# Substitutions in a minibinder against an LLM class oxidoreductase

The binder covered a stretch of β-strands, and the hydrophobic helix faces flanking them, on an LLM class flavin-dependent oxidoreductase from Micrococcales. Strands 2 and 4 of the 81-residue minibinder paired with target strands, while its helix lay alongside.

Target sequence: AVAADDSVAAEDSIAGDAPVATVAADAPPRREPQPARDVDGLHVPATPPLDRGDSALRERFLAQTRVIGASRTSGVFREELEVVLGLRAGTFRDADGRPYVSPPVQGADLDLWVLASSGGESARVAGELGLPLAANYHVSPATVLETVEQYRAAFRPGVLDAPYVVVSADVLASETDERAAGLADGFADWVLSIRSGGGAAVYPRPGIGTPWEARPEQERALLLDRVSTRFVGSAATVVERLEALQRATGADELLLTTEVHDPAARVRSFELIAQAWNASTPAALDDREPVAATV

Starting binder: MRRVSLLASDEDSPVSILYEPDDDDDEPDALSLTKDGKVSFFRELNLYLSPEDALRAFALLKEKNPEVKKIRLFIEPSSSS

This is the structural model for those sequences.
């Protein structure tokens, strides 16, 4: 595999050789499937059952999983991070040992984060380099707790003095639980589109998508992890569940997205949550306000 | 299962950038909530580049837009590139 972006210093040059002994022989074991569970009020769904359902859909999931897993090379990710860190610090040297300086990058007001969706090497490397971690609850809910645990266990002061964890979630708030549920109607169709390998489709208007109860059981099993982990409801409902997420993960920060057919509904969801979050904590003496907040 | 960027935008992007929008930008992509109660809004940009090339491309963007506030660059292990 080509792969080898040379990264940090001469050591990266050495790590860029053919992928012989370091990749296929030493790939980490796949995570054991886990049943659904409740952790301090947080739903952690079961690992999706890749051995069930429509053969074509299952084969696409398996192919994607094999590509992702097979492409992760021990050590390459760390080397990439070390290049970026070296460039920002002004300490990078190319494969020949020559200093390379990129003035727009050196000293830039940039925070480097590691996004780790499945644990393993990414979470460990983020910890060992003392970087902040982002873990995806809304994309990989079955593994989010393991990811955060592995990061904290590996953490060494480096860029940061102490661990910092962001957990992401998909939310949809509206004026009432009932209105939010109506807007969420198309979510399963949208998730299916991104898991089908062709890229995200347009999120359906209410009433257009396939009702959850009408879906084949095999299809529901492949979608349930994301459907069951979306935070949908009034602002109060959503904030209460976000607080459970924060408690279970110990997150320092939650990072939220809203997917919905109507951009105005998306903005409104953010506004409602921001207002409720401010009201529930002694806040924010920070002068940065939500963009669409009515202040 | 394909890995989606932080905000579930495009697949297979090894780099996402979140940046704080201008004060008059009313279409954010993400909302950040800290446990201490701070609320912040972000835009997301997904790049199909190596982390090094993404850093260089973003440095050029920053040069043209010096008002852009704190920037978070998220790097996820690439599945194929």
């Amino acid at each position: 595999a080509v792969a080898a972006d040379d990264s940090v210093a001469a050591e990266d040059s050495i790590a860029g050789d053919a992928p012989v002994a370091t990749v296929a022989a030493d790939a980490p074991p796949r995570r054991e499937p886990q049943p659904a569970r409740d952790v301090d009020g947080l739903h952690v769904p079961a690992t999706p059952p890749l051995d069930r359902g429509d053969s074509a859909l299952r084969e696409r999931f398996l192919a994607q999983t094999r590509v992702i897993g097979a492409s992760r090379t021990s050590g390459v990710f760390r080397e990439e991070l070390e290049v970026v860190l070296g460039l920002r610090a002004g300490t990078f040297r190319d494969a020949d040992g020559r200093p390379y300086v990129s003035p727009p990058v050196q000293g830039a007001d940039l925070d480097l984060w590691v996004l780790a969706s499945s644990g393993g090497e990414s979470a460990r490397v983020a910890g060992e380099l003392g970087l902040p971690l982002a873990a995806n609850y809304h994309v990989s809910p079955a593994t989010v707790l393991e990811t955060v645990e592995q990061y904290r266990a590996a953490f060494r002061p480096g860029v940061l003095d102490a661990p910092y964890v962001v957990v992401s979630a998909d939310v949809l708030a509206s004026e009432t639980d009932e209105r939010a549920a109506g807007l969420a109607d198309g979510f399963a169709d949208w998730v299916l589109s991104i898991r089908s390998g062709g890229g995200a489709a347009v999120y359906p208007r209410p009433g257009i998508g396939t009702p959850w109860e009408a879906r084949p059981e095999q299809e529901r099993a492949l979608l349930l992890d994301r459907v069951s982990t979306r935070f949908v409801g009034s602002a109060a409902t959503v904030v209460e569940r976000l607080e459970a997420l924060q408690r279970a993960t110990g997150a320092d920060e939650l990072l939220l997205t809203t997917e919905v057919h109507d951009p105005a509904a998306r903005v409104r969801s953010f506004e409602l949550i921001a207002q409720a979050w401010n009201a529930s904590t002694p806040a924010a003496l920070d002068d940065r306000e939500p963009v669409a907040a009515t202040v | 299962m394909r890995r989606v960027s932080l905000l579930a935008s495009d697949e297979d992007s090894p780099v996402s950038i979140l940046y704080e929008p201008d004060d008059d930008d009313d279409e954010p992509d993400a909302l950040s909530l800290t446990k201490d109660g701070k609320v912040s809004f972000f835009r997301e940009l997904n790049l199909y580049l190596s982390p090094e090339d993404a850093l260089r491309a973003f440095a050029l963007l920053k040069e043209k837009n010096p008002e852009v506030k704190k920037i978070r660059l998220f790097i996820e292990p690439s599945s194929s590139s």

All structures and outcomes here were computed predictions, plausible but never measured. Each variant was built from the parent, meaning the best design so far. Substitutions always refer to the binder.

## R3→P/R72→K/P77→G

R3 had no stable contact. R72, on strand 4, lay against target W113 and formed a salt bridge with target E253, while loop residue P77 touched target F77 and S122. This form was predicted to perform on a par with the parent, which was kept. Lysine preserved arginine's interactions, and glycine traded proline's packing for a backbone hydrogen bond to target L115.

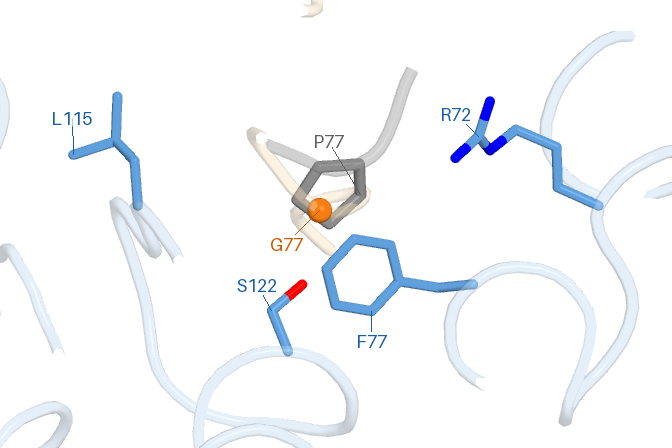
P77→G near target F77, L115 and S122, with the old side chain gray, the new orange and target residues blue. Here and below, any dashes link polar atoms that lie close in one sampled model; the text counts only contacts that most of the models share.

## D26→F/F74→R

Loop residue D26 grazed target V267, and F74, on strand 4, rested on target W113 and A134. The variant was modelled as neither stronger nor weaker, so the parent stayed. F26 found no partner. R74 lay along target W113 and L115, its long aliphatic stem perhaps standing in for the ring.

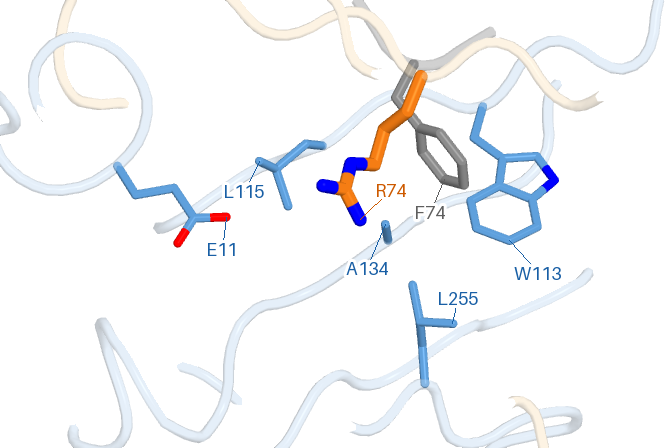
F74→R near target W113, L115 and A134.

## L31→H/E76→R

L31, on strand 2, nestled among target L256, F270, I273 and A274. E76, on strand 4, touched target L115 and hydrogen-bonded to target S117. In the model, the pair appeared to weaken binding and was dropped. H31 kept its strand pairing but lost target I273 and A274, and R76 lost the serine bond. Polar histidine probably suited this hydrophobic patch poorly, though either substitution could have been responsible.

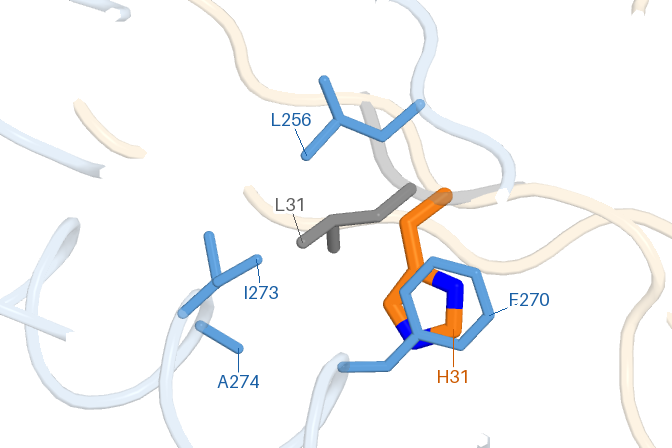
L31→H near target L256, F270, I273 and A274.

## R3→E/L31→I

L31 changed again within its hydrophobic patch, together with the unengaged R3 on strand 1. The computed verdict was probably no real difference in affinity, and the parent remained. Isoleucine lost target I273 but held the rest of the patch, suggesting that another aliphatic side chain could serve.

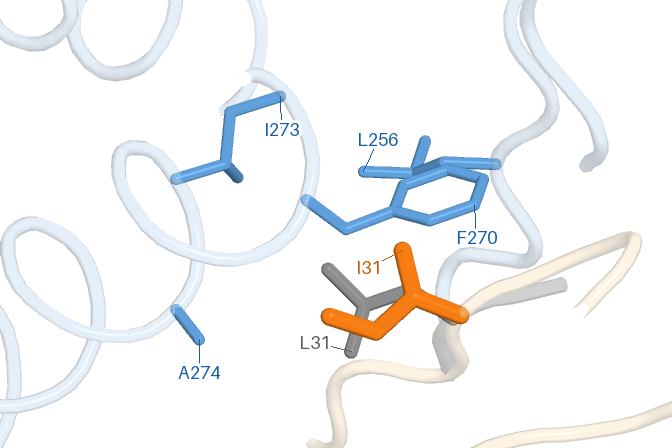
L31→I near target L256, F270, I273 and A274.

## E20→D/D29→N/R72→T

Loop residue E20 had no lasting contact, whereas D29, on strand 2, and R72 formed salt bridges with target R266 and E253, respectively. With these substitutions, affinity was expected to decrease, and they were discarded. N29 still touched target R266, and T72 met target D111 and W113, but both bridges disappeared. The lost charge pairing was a plausible cause.

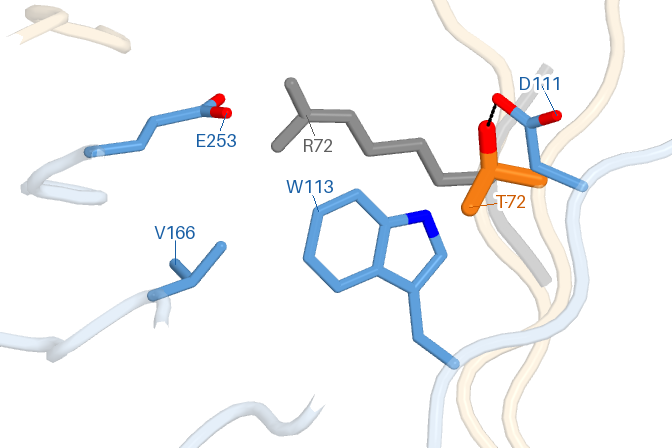
R72→T near target D111, W113 and E253.

## D25→N/V39→R/E63→S

Loop residue D25 was unengaged, V39 on strand 3 touched target A274, and helix residue E63 skimmed target P104. For predicted binding, the combination was neutral, leaving the parent in place. R39 retained target A274 and reached target N278, so there seemed to be room for a longer side chain.

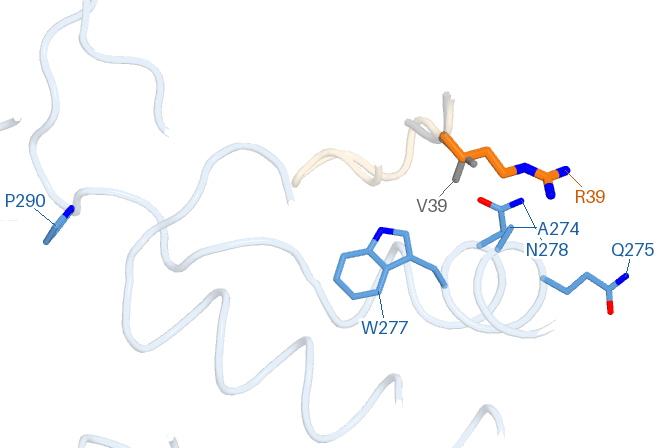
V39→R near target A274 and N278.

## R2→Y/S78→D

Neither R2, on strand 1, nor S78, in the tail, had a regular partner. This form was predicted to perform better than the parent and replaced it. In a shifted pose, Y2 packed against target F77 and E80 and hydrogen-bonded to the latter, while D78 brushed target S117, S118 and S122. Tyrosine's ring and hydroxyl plausibly suited this mixed surface, although its contribution was not isolated.

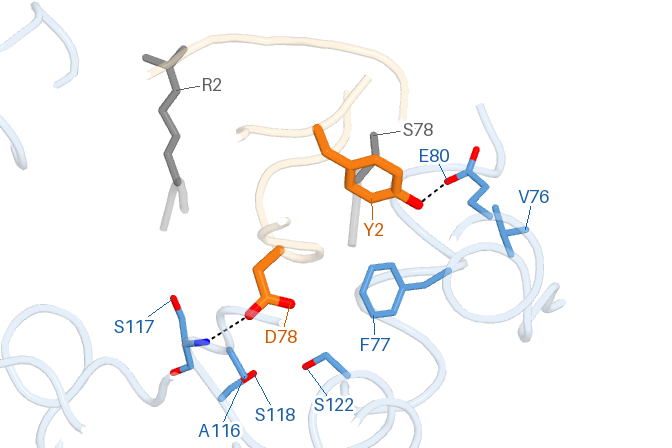
R2→Y/S78→D near target F77, E80, S117 and S122, with the old binder laid onto the new pose.

## A59→S/F74→N

Helix residue A59 touched target P104, and F74 covered target W113, L115 and A134. The variant was modelled as the weaker binder and set aside. S59 added a hydrogen bond to the backbone of target P104, but N74 scarcely reached target W113. Since arginine had been tolerated here, asparagine probably lacked the necessary length and nonpolar surface.

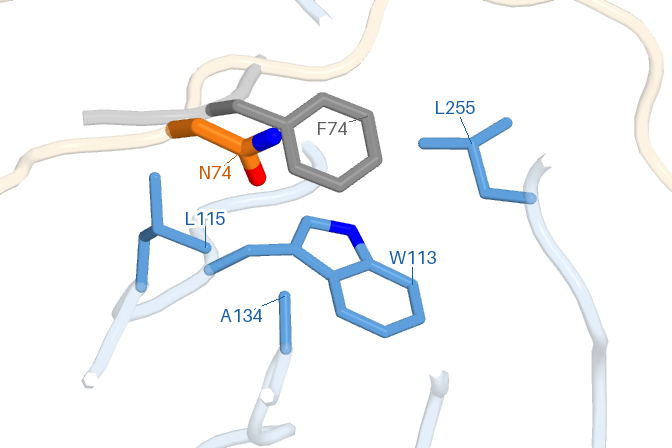
F74→N near target W113, L115 and A134.

## Y2→M/K35→E/F41→A

Y2 engaged target F77 and E80, loop residue K35 formed a salt bridge with target D252, and F41, on strand 3, grazed target F270 and A274. In the model, these substitutions appeared to leave binding far worse, and the parent was retained. M2 moved to target A200, A41 made no stable contact, and E35 placed a negative charge beside target D252. Repulsion may have compounded the lost aromatic contacts.

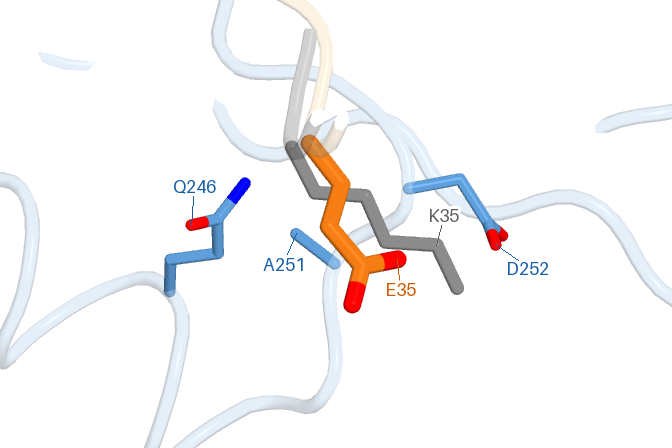
K35→E near target Q246 and D252.

## L55→A/R56→E/S79→P

In the helix, L55 contacted target V84, V105 and L110, and R56 skimmed target Y100 and V105. Tail residue S79 was unengaged. The prediction was a probable gain in affinity, making this the new parent. A55 gave up target V84, E56 hydrogen-bonded to target S102, and P79 settled against target F61 and R72. Binder D78 also gained a hydrogen bond to target S122, so rigid proline may have helped organize the tail.

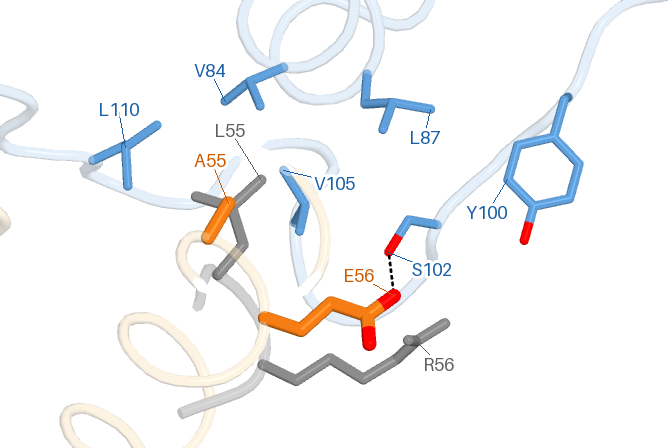
L55→A/R56→E near target V84, S102, V105 and L110.

## E11→W/L33→F/E76→S

Loop residue E11 had no partner, L33 on strand 2 lay against target L256 and W277, and E76 touched target L115. With these changes, affinity was expected to fall, so none was kept. W11 stayed unengaged, S76 held its contact, and F33 added target I273. However, the pose moved and binder Y2 lost its packing, possibly because the bulkier F33 displaced the binder.

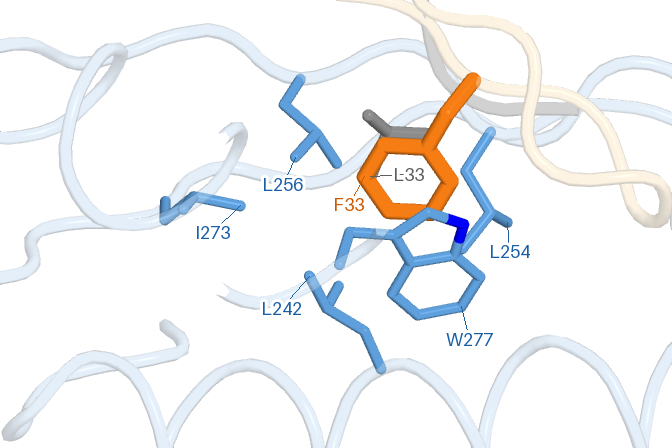
L33→F near target L256, I273 and W277.

## D36→S/E52→L/P77→G

Loop residue D36 brushed the target's C-terminal tail, and helix residue E52 touched target L87. P77 met target F77 and S122, its backbone hydrogen-bonding to target R72. For predicted binding, the set was neutral and was not adopted. L52 kept the same partner, while G77 bonded to the backbone of target L115, perhaps offsetting proline's lost contacts. Binder K35 lost its salt bridge without evident cost.

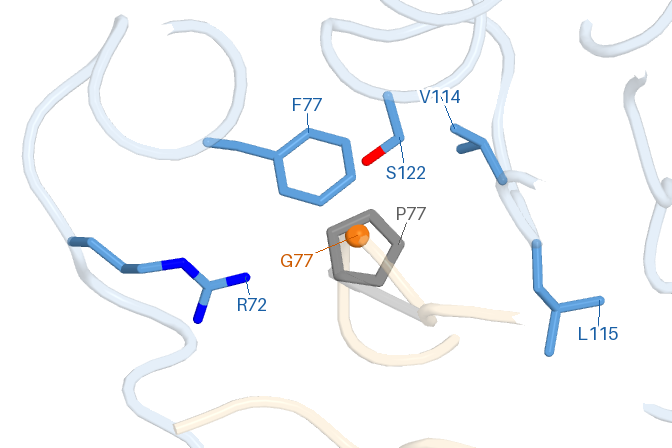
P77→G near target R72, F77, L115 and S122.

## D36→S/L61→F/P77→G

The same loop substitutions were joined by one at helix residue L61, which had no lasting contact. This form was predicted to match the parent, which stayed. S36 hydrogen-bonded to target D287 and G77 again to target L115, but binder K35 lost its backbone bond and salt bridge to target D252. Gains and losses may have cancelled.

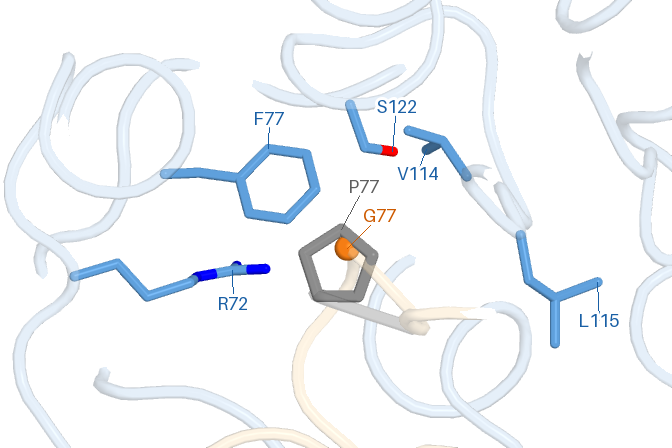
P77→G near target R72, F77, V114 and L115.

## Y48→N/D78→W

Y48, on strand 3, was unengaged, while D78 hydrogen-bonded to target S117 and S122. The variant was computed to be neither stronger nor weaker and was not carried forward. W78 found no stable contact, and binder Y2 left target F77 and E80. The contacts did not readily explain why these losses were tolerated.

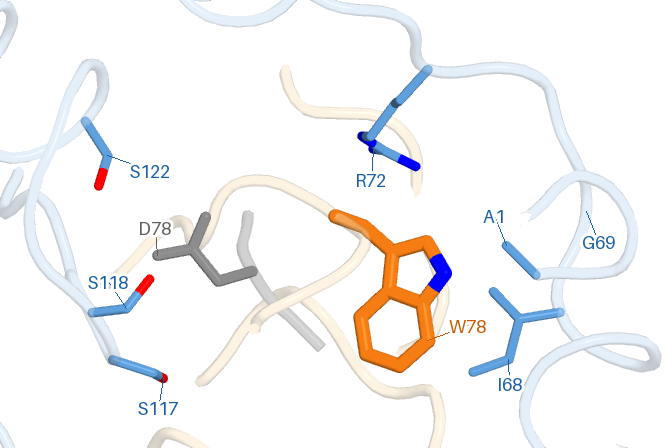
D78→W near target S117, S118 and S122.

## P28→V/S80→Y/S81→M

Loop residue P28 rested on target F270, and the terminal serines only flickered against the target, including its V139. In the model, binding appeared no better or worse, and the parent stood. V28 kept target F270 and added a backbone bond to target R266, Y80 met target I68, and M81 remained loose. The chain end was perhaps too mobile to contribute much.

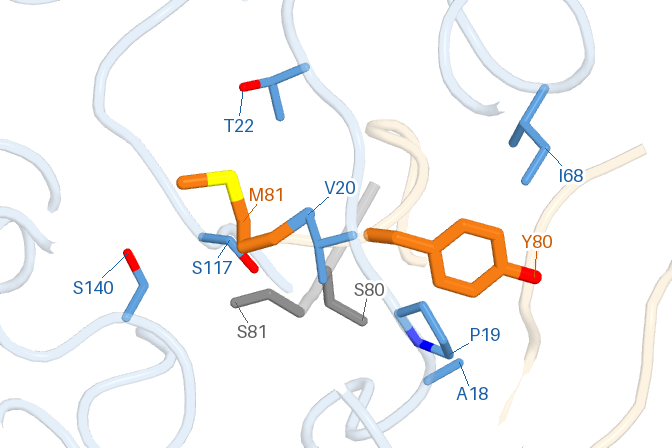
S80→Y/S81→M near target I68, S117 and S140.

## The resulting design

The best design carried R2→Y/L55→A/R56→E/S78→D/S79→P. It was predicted to bind far better than the start, with a confidently modelled interface.

Final binder: MYRVSLLASDEDSPVSILYEPDDDDDEPDALSLTKDGKVSFFRELNLYLSPEDAAEAFALLKEKNPEVKKIRLFIEPDPSS

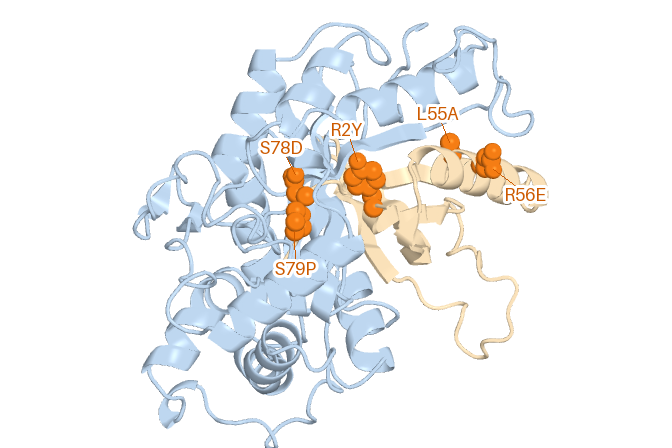
The final complex, with the target pale blue, the binder pale orange and side chains differing from the start as orange spheres.

## What the target wanted

The predictions favored backbone pairing through binder strands 2 and 4, supported by aliphatic side chains at 31 and 33 and an aromatic or long one at 74. They also favored complementary charges: an acid at 29 facing target R266, and a base at 72 facing target E253. Predicted gains came with tyrosine at 2 plus aspartate at 78, and with alanine at 55, glutamate at 56 and proline at 79 together.

Because substitutions came in groups, individual preferences remained inferences. The models argued against histidine at 31, extra bulk at 33, short polar residues at 72 or 74, and possibly replacing glutamate at 76. The combination most worth avoiding put an acid at 35, beside target D252, while removing the aromatic rings at 2 and 41.